# Reading a nanobody interface with a RelE/ParE toxin

The surface this nanobody covers spans helices, strands and loops of a bacterial type II toxin-antitoxin system toxin from the RelE/ParE family. It mixes hydrophobic side chains with acidic and basic ones.

Target sequence: MLRWLDAALADLRAIKKYIAEENPDAARRVIASIRSETNILLNQSTIGRVGRIADTRELVMSQYPYIVAYRELNGEVQILAVVHTSRRWPEQLAKTKK

Starting nanobody: QVQLVESGGGLVQAGGSLRLSCAASGSTFSGLDLGWYRQAPGKERELVAAILYIYGATYYADSVKGRFTISRDNAKNTVYLQMNSLKPEDTAVYYCAAYDVKKDRPYWGQGTQVTVSS

Co-folded model of the target and the binder:
Amino acid sequence: MLRWLDAALADLRAIKKYIAEENPDAARRVIASIRSETNILLNQSTIGRVGRIADTRELVMSQYPYIVAYRELNGEVQILAVVHTSRRWPEQLAKTKK
Amino acid sequence: QVQLVESGGGLVQAGGSLRLSCAASGSTFSGLDLGWYRQAPGKERELVAAILYIYGATYYADSVKGRFTISRDNAKNTVYLQMNSLKPEDTAVYYCAAYDVKKDRPYWGQGTQVTVSS
């Protein structure tokens, strides 16, 4: 019904590790919040906005600055990635000096 | 620290093809968004194609869609740009870039010249 793909699980581990360097309890709370809020997709897979990547949707976290990218494939909601809202996209990098 | 080295540029007739390669050293490509950018004289640098580390999503500039293909080989730490049906307008220095999304850290290659003659 809902499955976290390996890349998305790796994203969660990286987020947890990054935050835990300063505050382990905050890291646990952020990860729990992301997992809990993402569960709405079990019942409302179309609630997320149309994603930047073709054939995907994005669920914006309400409590923390993260976006969950997902798709529905063969009746299964697949969590593809968890990214920070401040990430720069390829077009934005074109203007970065070398 | 990631160092990027481009190769495969050169002079080609309009309608021809080139394959650019970019090899990384000092770190692996896993976890990096990869891209090709170009800059013609007197113009701003522009995105040509990108391949994101997350499940391989690709993006192309409208001017190259259907003609150029980006791909990656993580085992070789190499990203490729296959350029077909080349036009004089594609003449530029082509730059490889890698972006560490988690650190917000871009890395750039030195550039390789592509010249398309009419």
């Amino acid at each position: 019904m809902l499955r976290w793909l390996d890349a998305a699980l790796a994203d969660l581990r990286a987020i947890k590790k990054y935050i835990a360097e300063e505050n382990p309890d905050a890291a646990r709370r952020v990860i729990a919040s992301i997992r809990s809020e993402t569960n709405i997709l079990l019942n409302q897979s179309t609630i997320g906005r149309v994603g930047r990547i073709a054939d995907t949707r994005e669920l914006v976290m309400s409590q923390y600055p993260y976006i969950v990218a997902y798709r529905e494939l063969n009746g299964e909601v697949q969590i593809l990635a968890v990214v920070h809202t401040s990430r720069r996209w390829p077009e934005q990098l074109a203007k970065t000096k070398k | 620290q990631v160092q990027l080295v481009e190769s495969g540029g050169g002079l080609v007739q309009a309608g021809g093809s080139l394959r650019l390669s970019c090899a990384a050293s000092g770190s692996t490509f896993s976890g990096l968004d990869l891209g090709w950018y170009r800059q013609a004289p007197g113009k701003e640098r522009e995105l040509v194609a990108a391949i994101l580390y997350i499940y391989g999503a690709t993006y192309y500039a409208d001017s190259v869609k259907g003609r150029f293909t980006i791909s990656r080989d993580n085992a070789k730490n190499t990203v490729y740009l296959q350029m077909n049906s080349l036009k004089p307008e594609d003449t530029a220095v082509y730059y490889c870039a890698a972006y560490d999304v988690k650190k917000d850290r871009p890395y750039w290659g030195q550039g390789t010249q592509v010249t398309v003659s009419s």

All structures and binding outcomes here are computational predictions, and none has been measured. Residues are numbered sequentially along each chain, without an antibody numbering scheme. Each variant is made from and compared with the incumbent, the best design so far, and its edits carry forward only if it takes over.

## 1. D104E

What happens when the binder's D104, in CDR3, becomes glutamate?

Predicted affinity falls, and the starting design remains the incumbent. The aspartate forms a salt bridge with target R88. Glutamate keeps the charge but adds a methylene, which may be hard to accommodate here. The variant has no reliable modelled pose against which to check that idea.

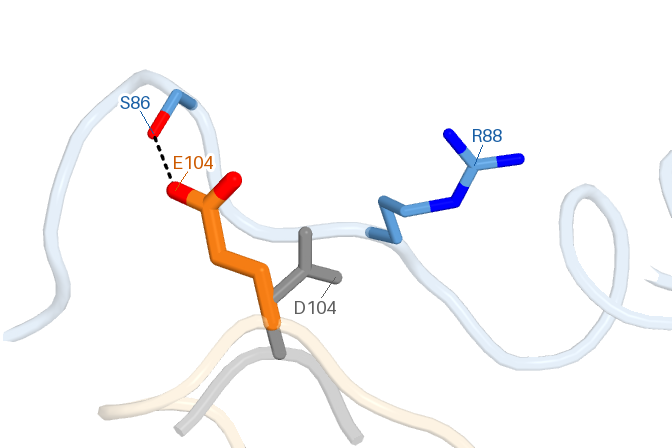
The D104E edit near target S86 and R88, with the old side chain gray, the new one orange and target residues blue. Here and below, any dashes link polar atoms that lie close in one sampled model; the description keeps to bonds found in a majority of the models.

## 2. A50V

How does valine fare in place of A50 in the binder's CDR2?

The edit is predicted to weaken binding. Alanine rests against target P90, whereas the valine variant cannot be placed with confidence. Two extra methyl groups could crowd a closely fitted proline ring.

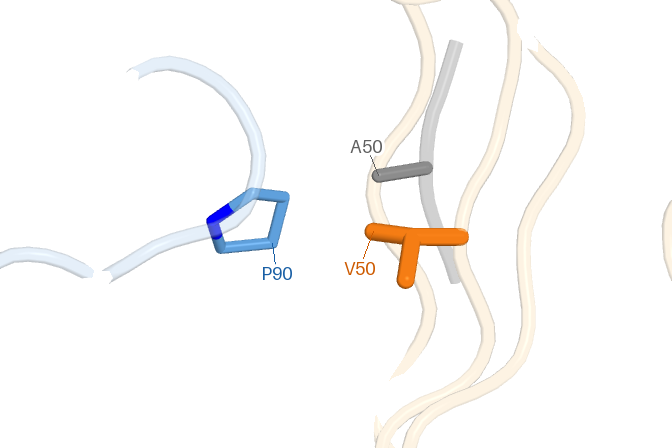
The A50V edit beside target P90.

## 3. P106N

What follows from replacing the binder's P106, in CDR3, with asparagine?

Predicted binding is reduced. Proline only grazes target R88 and T96, and the variant's placement is uncertain, so contacts explain little. A neutral amide may offer too little in return for the backbone restraint that proline supplies.

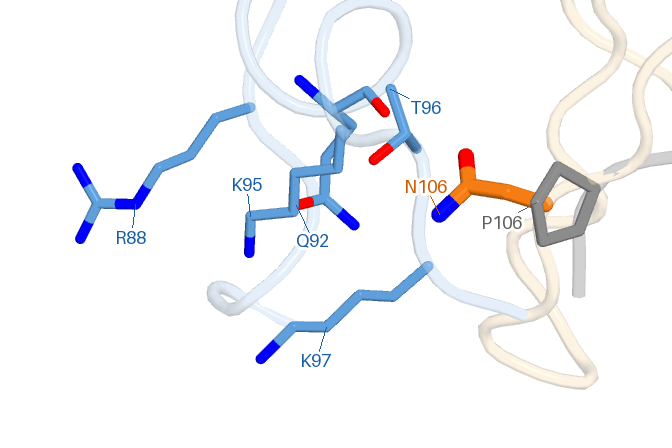
The P106N edit with target R88, T96 and neighbouring residues.

## 4. Y55I

What does isoleucine do in place of the binder's Y55, in CDR2?

Predicted affinity drops. The tyrosine lies against target I53 and L80, and no dependable pose emerges without it. Isoleucine is hydrophobic too, but its shorter, branched shape may cover this patch less well than a flat ring.

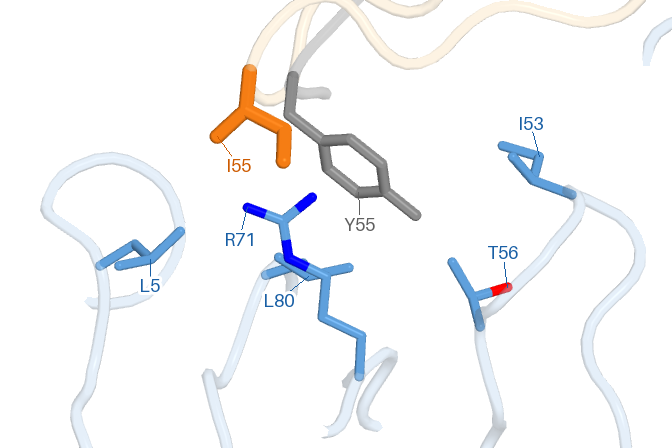
The Y55I edit near target I53, T56, R71 and L80.

## 5. Y55F and P106R

How does the binder respond to phenylalanine at 55 together with arginine at 106?

The pair is predicted to weaken binding, and the variant's position on the target is unresolved. Y55F keeps the ring that meets target I53 and L80 but removes its hydroxyl. P106R puts a positive charge near target R88, where repulsion is plausible. Neither edit can be blamed separately.

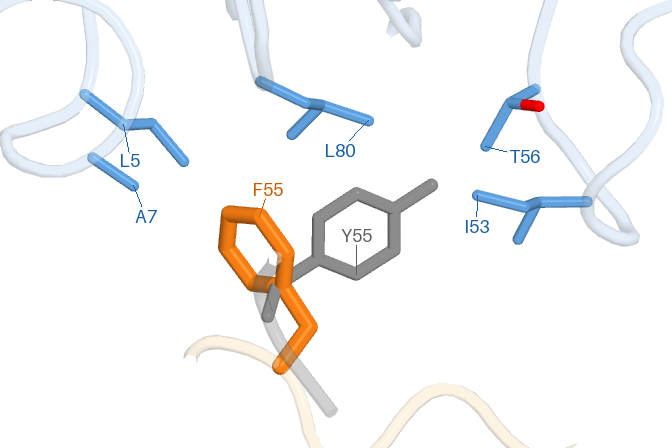
The Y55F edit near target I53, T56 and L80, with the variant laid onto the earlier design's pose.

## 6. Y53L

What is the effect of leucine at the binder's Y53, in CDR2?

Predicted binding is reduced. Tyrosine makes only slight contact with target D11, and the variant gives no trustworthy pose to compare. One possible reason is that leucine has no polar group to offer a nearby carboxylate.

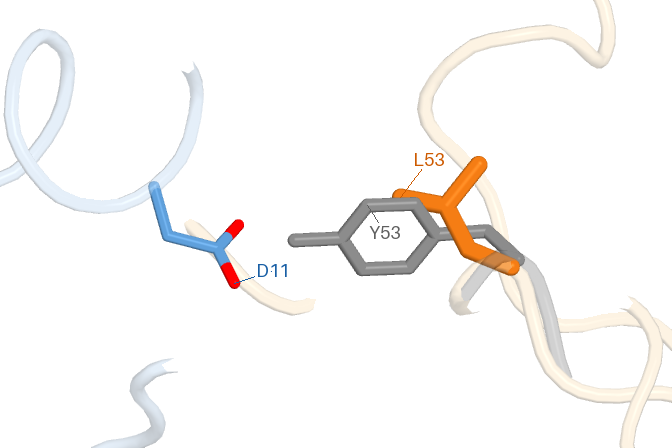
The Y53L edit beside target D11, with the variant laid onto the earlier design's pose.

## 7. Y59W and Y99W

What if the binder's Y59 in CDR2 and Y99 in CDR3 both become tryptophan?

Predicted affinity falls. Y59 merely brushes target R52, I53 and W89, while Y99 packs against target R88 and L93 and hydrogen-bonds to the R88 backbone. A bulkier ring could disturb that arrangement, but with paired edits and an uncertain pose, the cause stays open.

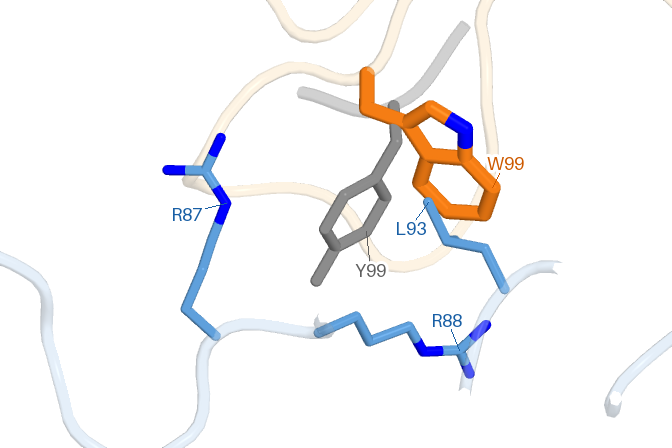
The Y99W edit among target R87, R88 and L93.

## 8. P106D

How does aspartate fare at the binder's position 106?

The edit is predicted to strengthen binding, and this variant becomes the incumbent. Where proline hardly reached target R88, aspartate forms a salt bridge with it. Elsewhere, binder Y53 gains packing against target D11, and binder V101 against target V83. The similarly sized asparagine lowered predicted affinity, which suggests that the negative charge is what helps.

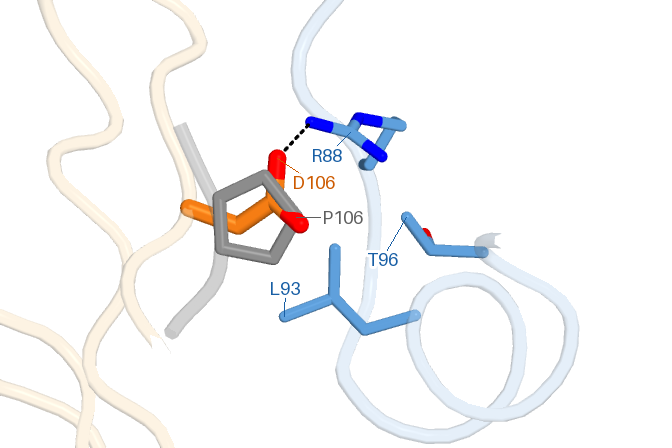
The P106D edit with target R88, L93 and T96.

## 9. A50V

What does valine at the binder's position 50 do with D106 present?

Predicted affinity falls sharply. Alanine still sits against target P90 in the incumbent, and again the valine variant has no credible pose. The same direction in two backgrounds supports the inference that space here is tight.

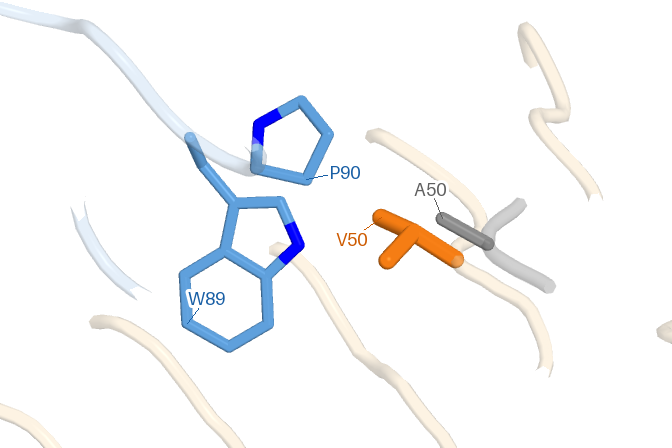
The A50V edit beside target W89 and P90.

## 10. Y55F and Y99E

What comes of pairing phenylalanine at binder position 55 with glutamate at 99?

Predicted binding is reduced, and the complex cannot be modelled with confidence. In the incumbent, Y55 packs against target R71 and hydrogen-bonds to it, a bond phenylalanine cannot make. Y99E removes the ring lying against target R88 and L93. Either loss could contribute.

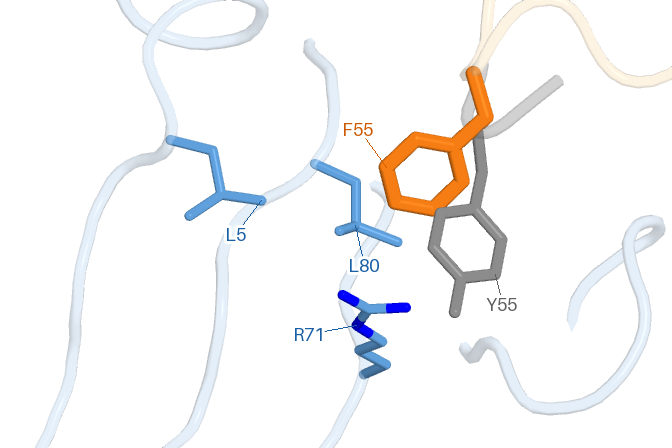
The Y55F edit near target L5, R71 and L80.

## 11. L52A and I54E

How do alanine at 52 and glutamate at 54 affect the binder's CDR2?

Together they are predicted to weaken binding greatly. Binder L52 packs against target I53, W89 and P90, and binder I54 against target I53 and A81. No convincing pose remains. Shrinking one side chain and charging the other probably undermines this hydrophobic cluster, though their shares cannot be separated.

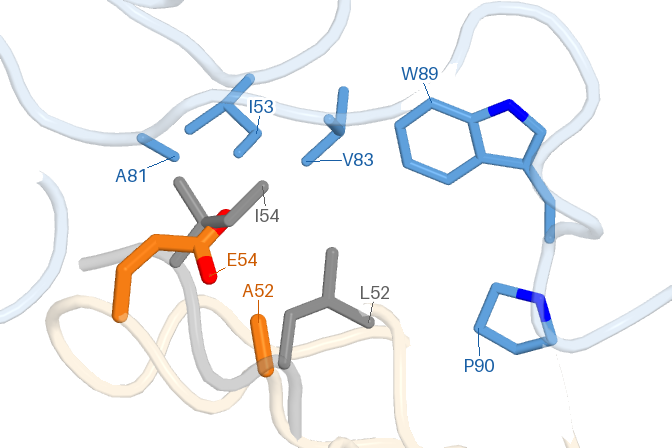
The L52A and I54E edits near target I53, A81, W89 and P90, with the variant laid onto the earlier design's pose.

## 12. Y59V

What happens when the binder's Y59 becomes valine?

Predicted binding is essentially unchanged, so the incumbent stays. Glancing contacts with target R52, I53 and W89 give way to an equally light one with E91, suggesting a peripheral position. Binder Y53 and V101 lose their packing on target D11 and V83, and binder K102 loses its salt bridge to D11. Evidently, some modelled contacts can vanish with little net effect.

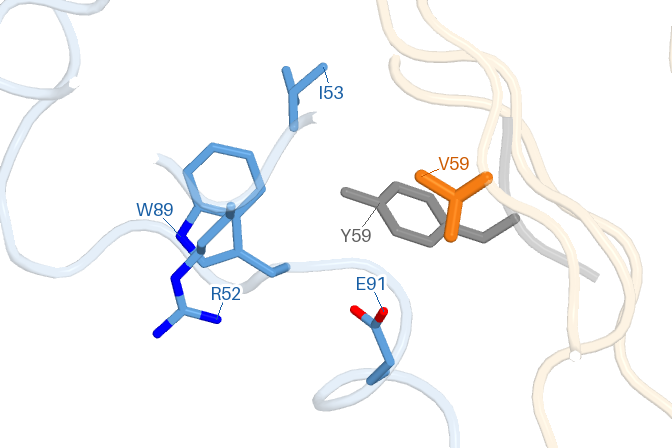
The Y59V edit with target R52, I53, W89 and E91.

## 13. D104A

What does alanine do in place of the binder's D104?

Predicted affinity rises markedly, making this variant the incumbent. The salt bridge from 104 to target R88 disappears, and alanine packs against target H84 and S86 instead. Binder V101 gains a backbone-to-backbone hydrogen bond with target H84. Binder Y99 gains a hydrogen bond to the target's S86 backbone and packing against R87.

A small, neutral side chain seems to let CDR3 settle closer, which also fits the predicted loss with the longer glutamate. With binder D106 available to pair with target R88, a second acid may be dispensable.

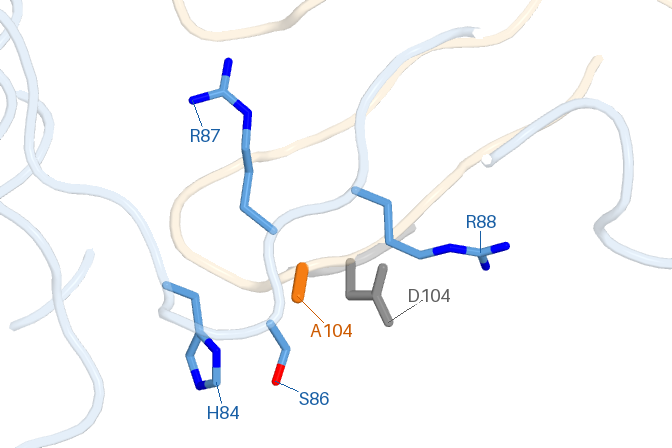
The D104A edit with target H84, S86, R87 and R88.

## 14. Y53R and Y55F

How does the binder's CDR2 fare with arginine at 53 and phenylalanine at 55?

Predicted binding is improved, and both edits enter the incumbent. Binder Y53 hydrogen-bonded to target D11 and packed against A81; arginine forms a salt bridge with D11. Binder F55 retains packing against target R71 and L80, but loses the hydrogen bond to R71 and the packing on I53 and T56. Also lost are binder D33's salt bridge to target R87 and binder Y99's bond to the S86 backbone.

The new charge pair is a plausible source of the gain, but neither edit is tested alone.

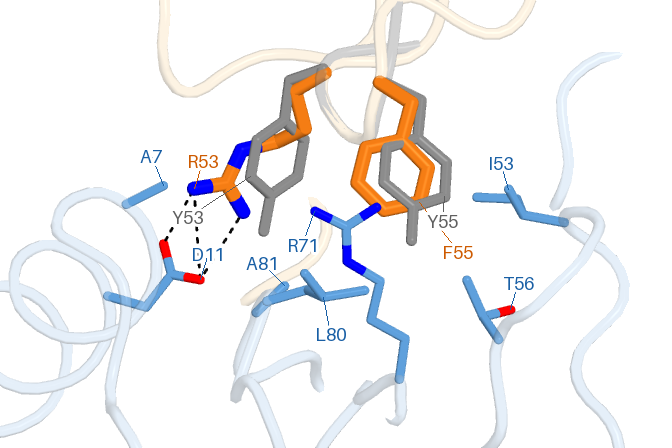
The Y53R and Y55F edits near target D11, R71, L80 and A81.

## 15. K102L

What results from replacing the binder's K102, in CDR3, with leucine?

Predicted affinity declines. Lysine packs against target D11 and A14, whereas leucine meets D11 and I15. Binder Y99 regains its bond to the target's S86 backbone, but that does not compensate. A positive charge near D11 may matter even when no salt bridge is modelled.

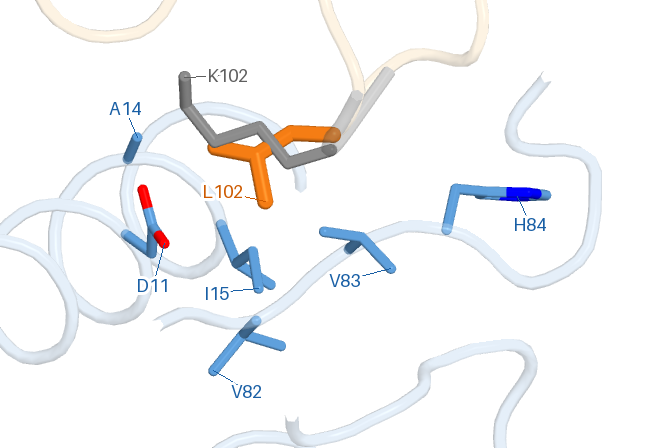
The K102L edit near target D11, A14 and I15.

## 16. V101L

What if the binder's V101, in CDR3, becomes leucine?

The edit is predicted to strengthen binding and joins the incumbent. Leucine keeps valine's packing against target V83 and R87 and its backbone hydrogen bond with H84. Elsewhere, binder R53 gains a hydrogen bond to the target's L80 backbone. The longer side chain may fill the space better, though its unchanged partners do not establish this.

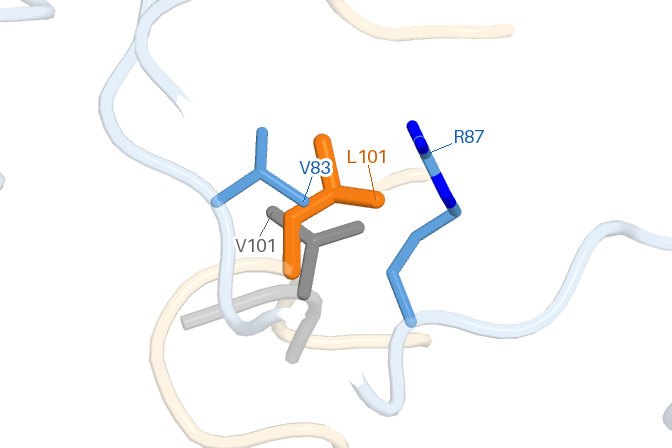
The V101L edit beside target V83 and R87.

## 17. Y99D

How does aspartate fare in place of the binder's Y99?

Predicted binding is greatly reduced, and the variant has no reliable placement. Tyrosine packs against target R87, R88 and L93 and hydrogen-bonds to the R88 backbone. An acid might seem suited to two arginines, but aspartate probably lacks the reach and broad surface to replace those contacts. This also fits the earlier variant containing Y99E.

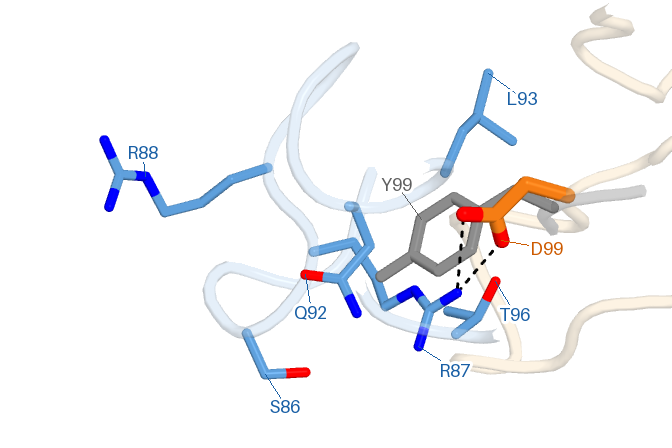
The Y99D edit near target R87, R88 and L93.

## 18. K102Y

What is the effect of tyrosine at the binder's position 102?

Predicted affinity drops steeply. Tyrosine keeps lysine's packing against target D11, A14 and I15 and adds a hydrogen bond to D11. Binder R53 gains packing and a backbone hydrogen bond at target A7, and binder K103 meets target Y18. These added contacts do not explain the loss. As with leucine, removing the positive charge is a possible cause.

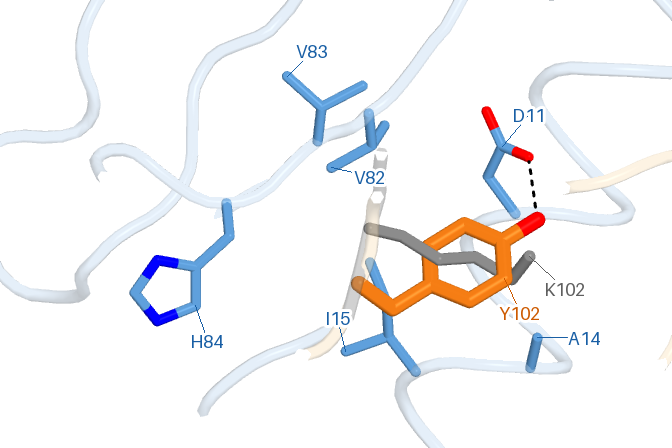
The K102Y edit near target D11, A14 and I15.

## The resulting design and what this target wants

The best design is variant 16, carrying Y53R, Y55F, V101L, D104A and P106D. Its modelled interface is confident, and its predicted binding is much stronger than that of the start.

Final nanobody: QVQLVESGGGLVQAGGSLRLSCAASGSTFSGLDLGWYRQAPGKERELVAAILRIFGATYYADSVKGRFTISRDNAKNTVYLQMNSLKPEDTAVYYCAAYDLKKARDYWGQGTQVTVSS

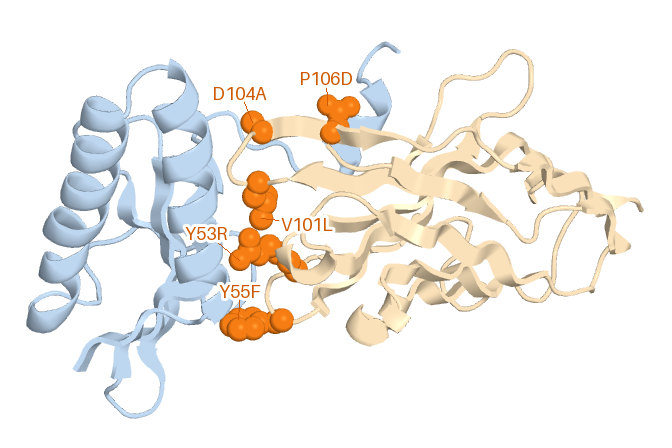
The whole final complex, with the target pale blue, the binder pale orange and side chains that differ from the start as orange spheres.

The predictions favor a close hydrophobic fit around target I53, W89, P90 and L93. Binder L52 and I54 supply aliphatic packing, beside a small A50. Framework residues Y37, L47 and W108 extend this surface, and R45 bonds to the target's T96 backbone, though none of these four is varied. An aromatic ring at binder 55 appears to suit target R71 and L80.

Along target V83 to R88, the predictions favor tyrosine at binder 99, leucine at 101, alanine at 104 and an aspartate at 106 to pair with R88. Near target D11 they favor lysine at binder 102 and, with the caveat of a paired edit, arginine at 53.

They argue against enlarging binder 50, stripping hydrophobic side chains from 52 and 54 together, putting leucine at 53 or isoleucine at 55, placing acids at 99 or 104, and replacing the lysine at 102 with leucine or tyrosine.